# Nanobody variants against a Flavobacteriaceae immunity protein

The target was immunity protein 22 of a Flavobacteriaceae polymorphic toxin system: MDELHLWVGIFSGTEEEFHQLFDLTSFYNSQEGEDFERCGFCKYLNKNSYDNDFIGHVYIENDLQKLLDGLPSDQLTKDVLKYCKNNKLTNPNAMLYYGDEWLDGDSLAKEFEGLKYIGTFDWE

The starting binder was a nanobody of 115 residues: QLQLVESGGGLVQAGGSMRLSCAASRNIIDYYLGWHRQAPGKQRELVAKIIDEKITYADSVKGRFTISRDNTKNTVYLQMNSLKVEDTAVYYCAARDKLWSDEYWGQGTQVTVSS

Structure prediction before any mutation:
Amino acid sequence: MDELHLWVGIFSGTEEEFHQLFDLTSFYNSQEGEDFERCGFCKYLNKNSYDNDFIGHVYIENDLQKLLDGLPSDQLTKDVLKYCKNNKLTNPNAMLYYGDEWLDGDSLAKEFEGLKYIGTFDWE
Amino acid sequence: QLQLVESGGGLVQAGGSMRLSCAASRNIIDYYLGWHRQAPGKQRELVAKIIDEKITYADSVKGRFTISRDNTKNTVYLQMNSLKVEDTAVYYCAARDKLWSDEYWGQGTQVTVSS
């Protein structure tokens, strides 16, 4: 896996509502050809599902360091913290990362539910 | 279920050219397509991919390799020019369903570049 896509920003709902954006229960319960309610992240990607093994989504109020400690490595946390400081992202409460080599970041909307797409990073 | 079968590998001298083919068992229009390779003792790495109209190459092959597809033959190609010894690897064809995110891989074809 070569790329990790990141979003960070301010989600205006509750913590439960944030994590619900990634719920694949309807997808797993459907059969091919059946209508089902796609999760919020799936709708954003314009897909029926995503690889749940390579995603992280963290909601933490008023603590940027703790929010970014949810990233999969210490080096990545340092890199994204530097990005946030350099771009004046001072009080985010939500962060999402997703590893998918087939995802074209250039085709993505710049904002998802208040989180800004900040590009791709290495896992380490 | 999509099945992918690579062909066209073999032995080639450095500086030479080779074309790999990947035959798919059904229509490939609904898939993102790509080639990966794995050299002995190394991790599998991306070589090239097609995501809709966008083609991406690994830096190590830019300008030398060309990925293409023929939807009427359900076939993906990798044209490899100016081959180097470090291109020696097993090459795998890969596909990702655009909507369902299922991934499919071929069994691989060996490419050996001799000096």

Residues are numbered sequentially along each chain, without an antibody numbering scheme. Every structure and every effect on binding described here was predicted by computation, not measured.

The site lay mostly in two target loops. One displayed W102 among the acidic D100, E101 and D104, with helical D106 close by. The other ran from N46 to D51, near helical F27. Each design was built from, and compared with, the best so far, called the incumbent.

## CDR3 and the two target loops

The first design, Y32->Q/K98->T, was predicted to be harmful. In the starting binder, Y32 of CDR1 rested on target W102, and K98 of CDR3 made a backbone hydrogen bond to target K47. The variant could not be placed reliably. Losing an aromatic partner for the tryptophan was a plausible cause, although the changes were not separated.

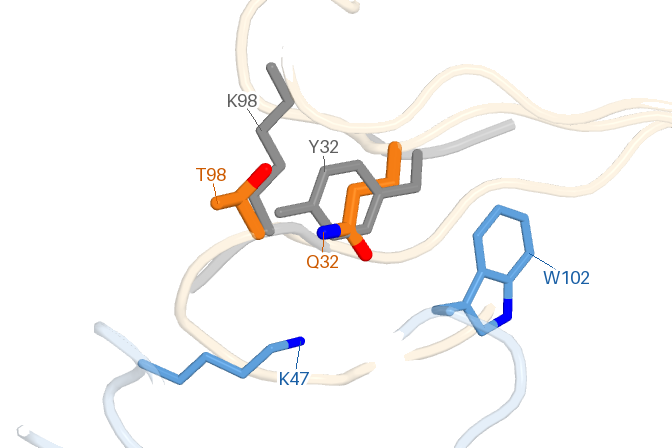
Y32->Q/K98->T beside target K47 and W102, with old side chains in gray, new ones in orange and target residues in blue. The close-ups each come from a single predicted structure, whose polar contacts are dashed; the text goes by what most predictions agree on, which may be fewer bonds.

For W100->L/S101->Y, the predicted effect was negative. Binder W100 had lain against target F27, F36 and N48, and S101 had hydrogen-bonded to the backbone of target S49. The pair shrank one side chain and enlarged its neighbour, but no dependable structure emerged to show which mattered.

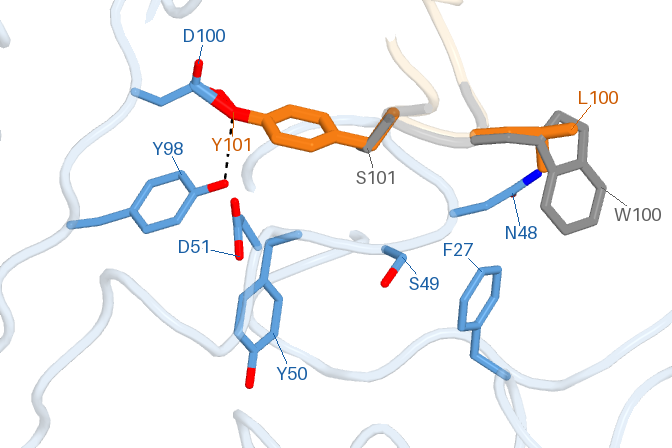
W100->L/S101->Y with target F27, N48, S49, Y50 and D51.

I51->Q/L99->W gave a predicted loss. Binder I51, in CDR2, had touched target W102, whereas L99 bonded to target N48 through the main chain. The new arrangement was uncertain, but a polar glutamine may have covered the tryptophan ring poorly.

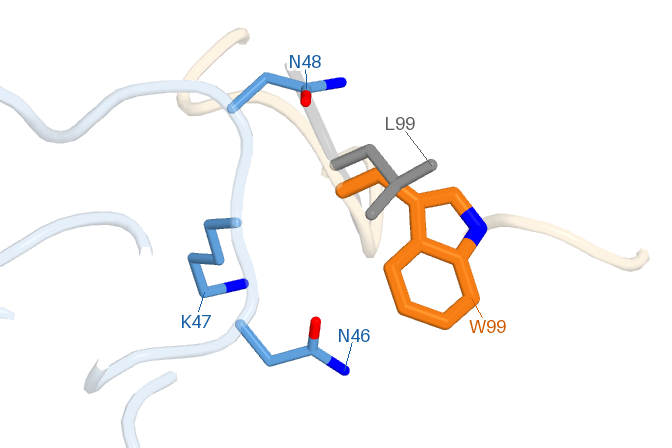
L99->W near target N46, K47 and N48.

R96->K/W100->Y was predicted to be neutral, leaving the starting design as the incumbent. Lysine preserved both roles of the arginine, a salt bridge to target D100 and contact with target W102. Tyrosine gave up target F36 but stayed against F27 and N48, hydrogen-bonding to the latter, while binder S101 gained contacts along target S49 to D51. These exchanges apparently balanced.

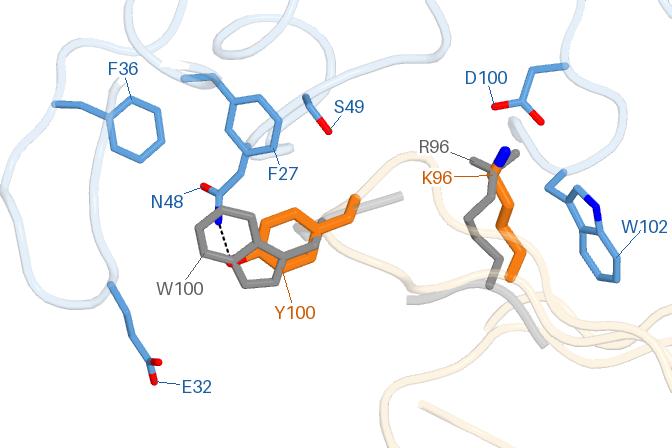
R96->K/W100->Y with target F27, F36, N48, D100 and W102.

With R96->V/W100->N the modelled interface improved, and this design became the incumbent. Valine lost the salt bridge but still met target W102. Asparagine touched target F27 and hydrogen-bonded to target N48, suggesting that a small amide could serve where a large ring had been. Elsewhere, binder H36 and K49 closed onto target W102, and binder L99 added a main-chain bond to target S49. Binder E103 lost its hydrogen bond to target W102 but escaped the like charge of target E101. Neither change could be credited alone.

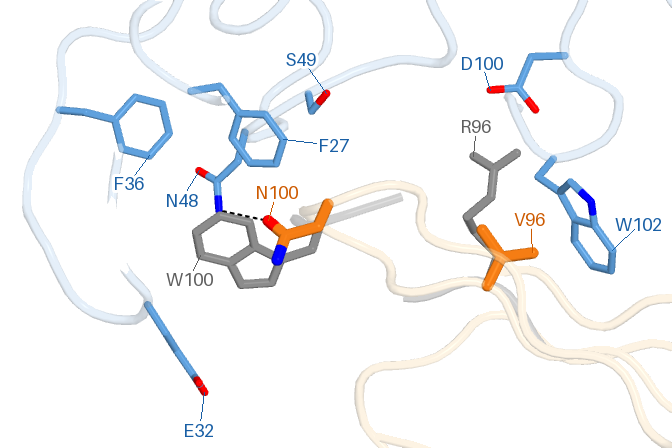
R96->V/W100->N with target F27, N48, S49, D100 and W102.

V96->G/S101->H was predicted to be strongly deleterious. Glycine removed a side chain that had met target W102, and histidine replaced the serine bonded to target S49. No trustworthy complex was obtained, perhaps because glycine both left a gap and made CDR3 more flexible.

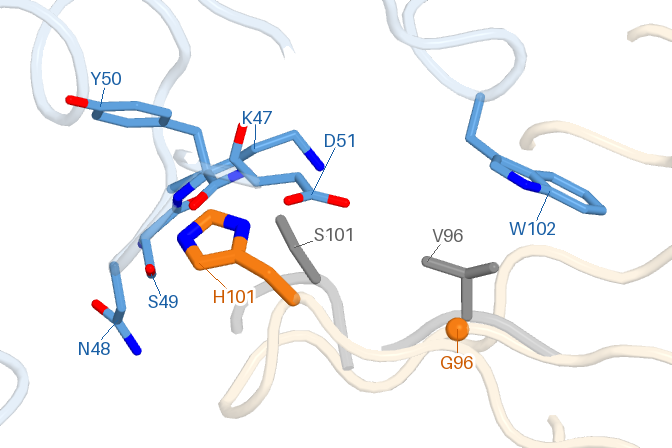
V96->G/S101->H laid onto the incumbent's pose, with target S49, Y50, D51 and W102.

## The surroundings of target W102

Y32->G/K49->R brought a large predicted loss. Both original binder residues had bordered target W102, and K49 had also hydrogen-bonded to the backbone of target E101. The variant had no well-defined position on the target. Removing the ring, introducing a bulkier charged group, or both could have disrupted this enclosure.

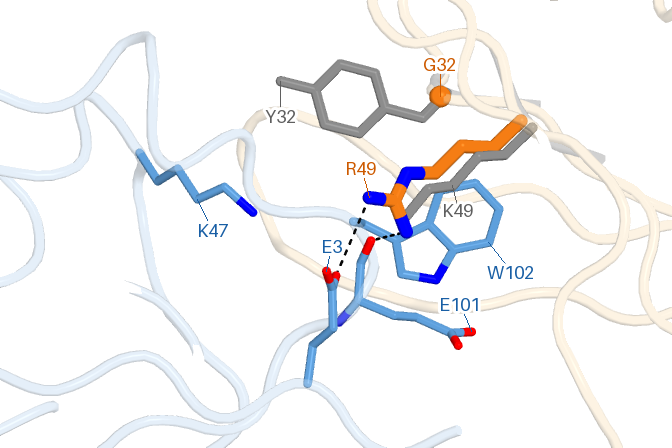
Y32->G/K49->R with target K47, E101 and W102.

The modelled interface deteriorated sharply with L33->R/A94->F. Binder L33 had only grazed target W102, while the methyl group of A94 sat against it. A phenyl ring may not have fitted there, and arginine may have disturbed a hydrophobic position, but the structure was too uncertain to confirm either idea.

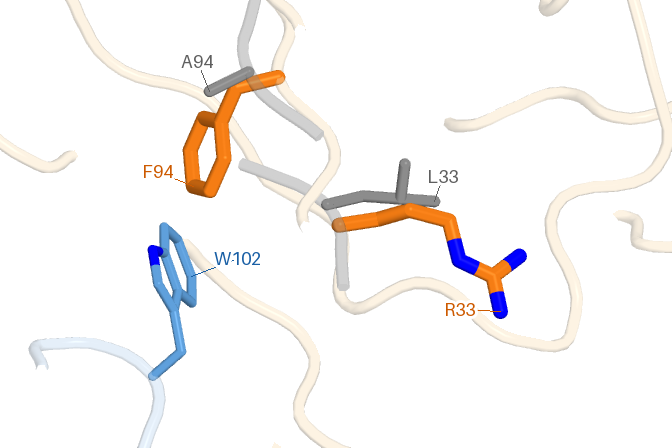
L33->R/A94->F beside target W102.

K54->A/K98->Q had a negative predicted effect. Alanine abolished the salt bridges from binder K54 to target D104 and D106, whereas Q98 kept the backbone bond to target K47. Binder E103 also came near the like-charged target D100. Removing positive charge opposite an acidic patch was the likeliest explanation.

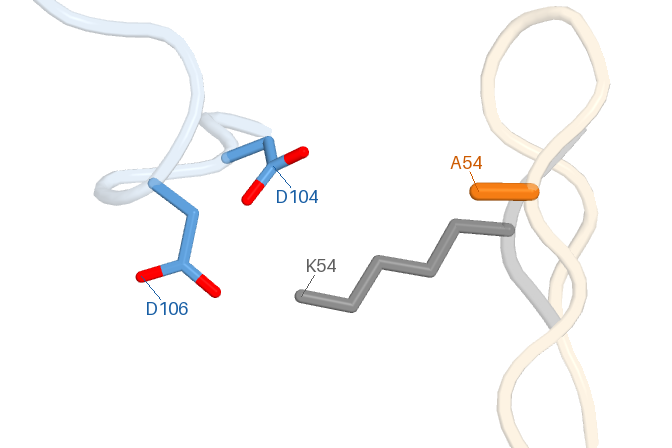
K54->A opposite target D104 and D106.

G34->Y/L99->H was predicted to be very harmful. Binder G34 had been at the edge of contact with target W102, and L99 had paired its backbone with target N48 and S49. The variant's placement was unresolved. Since histidine can make the same main-chain bonds, crowding by the tyrosine seemed more probable than trouble at position 99.

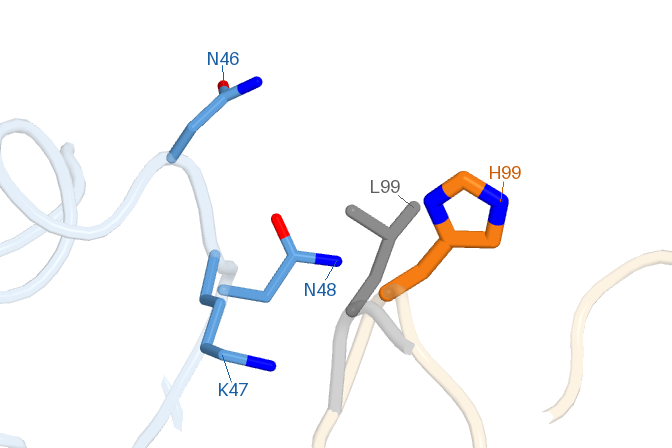
L99->H laid onto the incumbent's pose, near target N46, K47 and N48.

The pair I51->V/V96->I produced a predicted loss. One side chain lost a carbon and the other gained one, yet both still lay against target W102. The contacts did not explain the result.

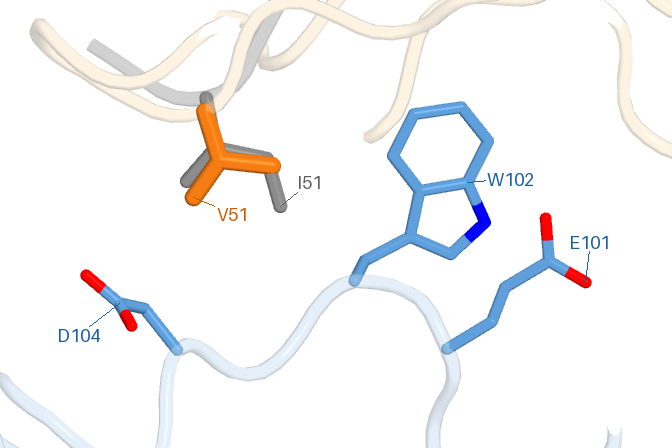
I51->V with target E101, W102 and D104.

I51->M/S101->H was predicted to be harmless, but offered no advantage and was not kept. Methionine reached target L103 and D104 as well as W102. Histidine traded the bond to target S49 for contact with Y50 and D51, while binder E103 approached the like charge of target D51. Tolerance of histidine here pointed to glycine as the likelier problem in V96->G/S101->H.

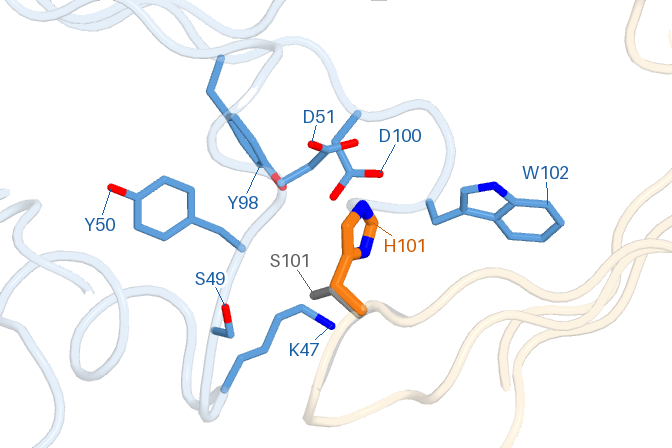
S101->H with target S49, Y50 and D51.

## CDR1 and CDR3 between target K47 and W102

V96->R/L99->W was predicted to be beneficial, and both changes were carried forward. Arginine restored the salt bridge to target D100 while lying against W102, and W99 retained the main-chain bonds to target N48 and S49. Binder Y32 gained a hydrogen bond to target K47, and binder E103 regained its bond to target W102, although binder H36 and K49 drew away from that ring. In hindsight, the earlier predicted gain may have owed more to N100 than to V96, and the loss with I51->Q/L99->W more to glutamine, though neither was isolated.

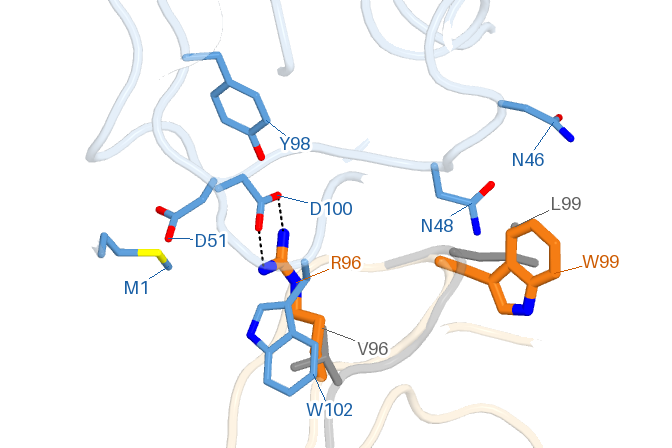
V96->R/L99->W with target N46, N48, D100 and W102.

For L33->H/R96->T, the predicted effect was strongly negative. Threonine could not replace the salt bridge to target D100, and histidine put a polar ring at a position only marginally in contact with target W102. No reliable binding mode was found. Valine had been tolerated without that bridge, so added polarity at either position may have contributed.

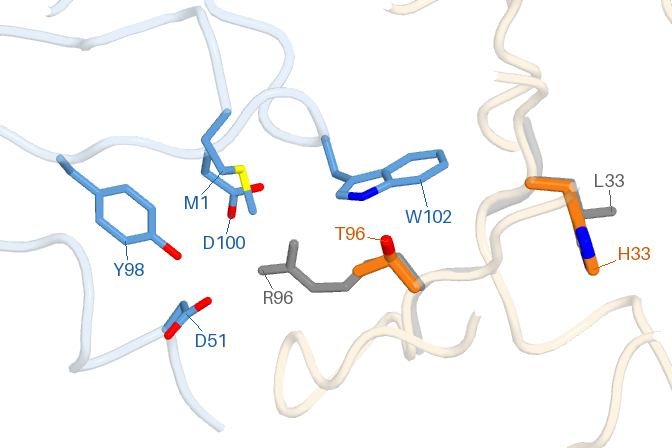
L33->H/R96->T laid onto the incumbent's pose, with target D51, Y98, D100 and W102.

Y32->G/L33->M led to a large predicted loss. Glycine lost the hydrogen bond to target K47 and nearly all contact with target W102, while methionine brushed the tryptophan just as leucine had. The contacts therefore implicated the missing tyrosine, whose ring and hydroxyl could serve both target loops at once.

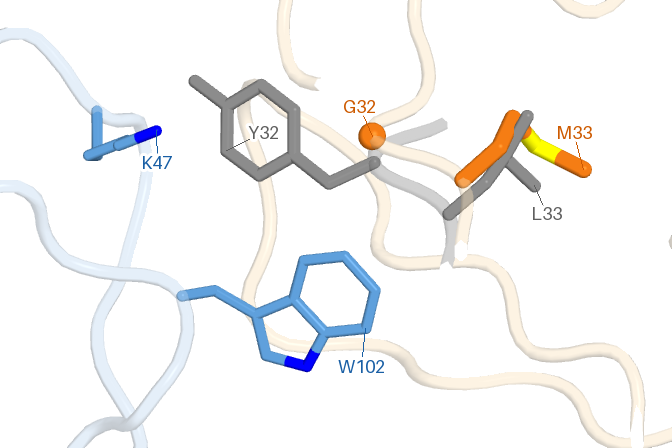
Y32->G/L33->M beside target K47 and W102.

With Y32->A/K54->R the modelled interface deteriorated greatly. The variant could not be positioned with confidence. Arginine could in principle still pair with target D104 and D106, but alanine could hardly span target K47 and W102 as tyrosine had, making position 32 the stronger suspect.

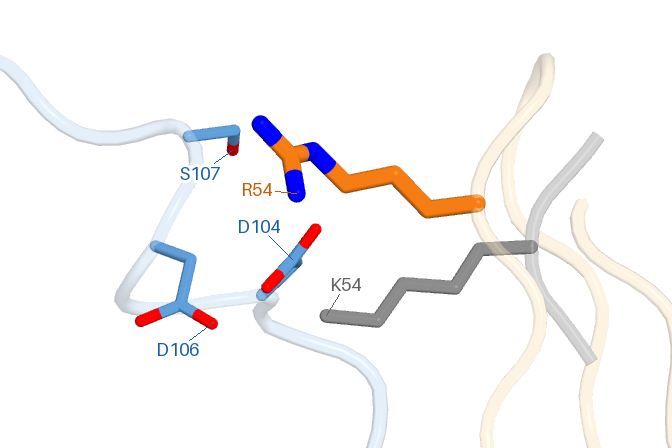
K54->R opposite target D104, D106 and S107.

L33->F/S101->A yielded a predicted gain and became the incumbent. Phenylalanine, like leucine, scarcely reached target W102. Alanine gave up a hydrogen bond to target S49 but remained against Y50, and binder W99 gained contact with target K47. Better packing within the nanobody might have helped, but the contacts did not identify the responsible change.

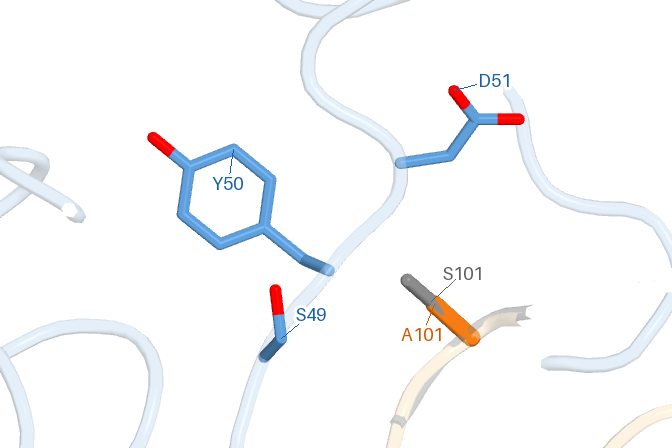
S101->A with target S49, Y50 and D51.

## The interface as a whole

The best design overall had the sequence: QLQLVESGGGLVQAGGSMRLSCAASRNIIDYYFGWHRQAPGKQRELVAKIIDEKITYADSVKGRFTISRDNTKNTVYLQMNSLKVEDTAVYYCAARDKWNADEYWGQGTQVTVSS

It differed from the start by L33->F/L99->W/W100->N/S101->A, position 96 having returned to arginine. Its predicted gain over the start was large, and its interface was modelled with confidence.

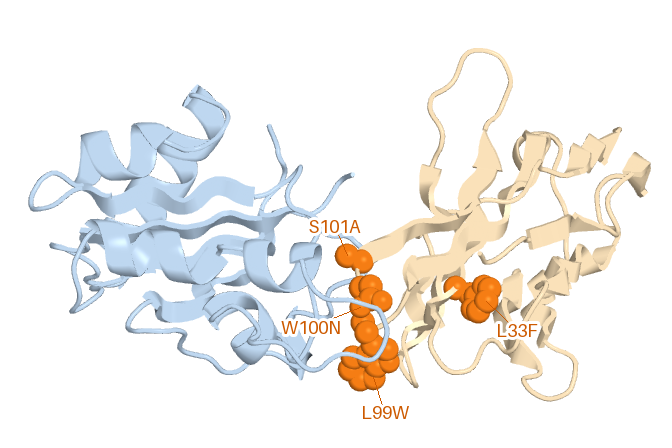
The final complex, with the target in pale blue, the binder in pale orange and side chains that differ from the start as orange spheres.

The predictions favored a binder that surrounded target W102 and answered the acidic residues beside it. On the binder, this meant tyrosine at 32, a hydrophobic isoleucine or methionine at 51, and arginine at 96 to touch the ring while pairing with target D100. Binder K54 supplied positive charge for target D104 and D106, while binder H36 and K49 hydrogen-bonded to target E101.

Along the other loop, the predictions favored backbone hydrogen bonds from binder positions 98 and 99, with tryptophan at 99 resting on target K47. Asparagine at binder position 100 suited target F27 and N48, alanine at 101 sufficed against target Y50, and position 33 stayed hydrophobic in every incumbent. Because changes came in pairs, the cautions remain inferences: the predictions argued against replacing binder Y32, removing the charge at 54, putting glycine at 96, introducing polar residues at 33 or 51, or crowding positions 34 and 94 with large rings.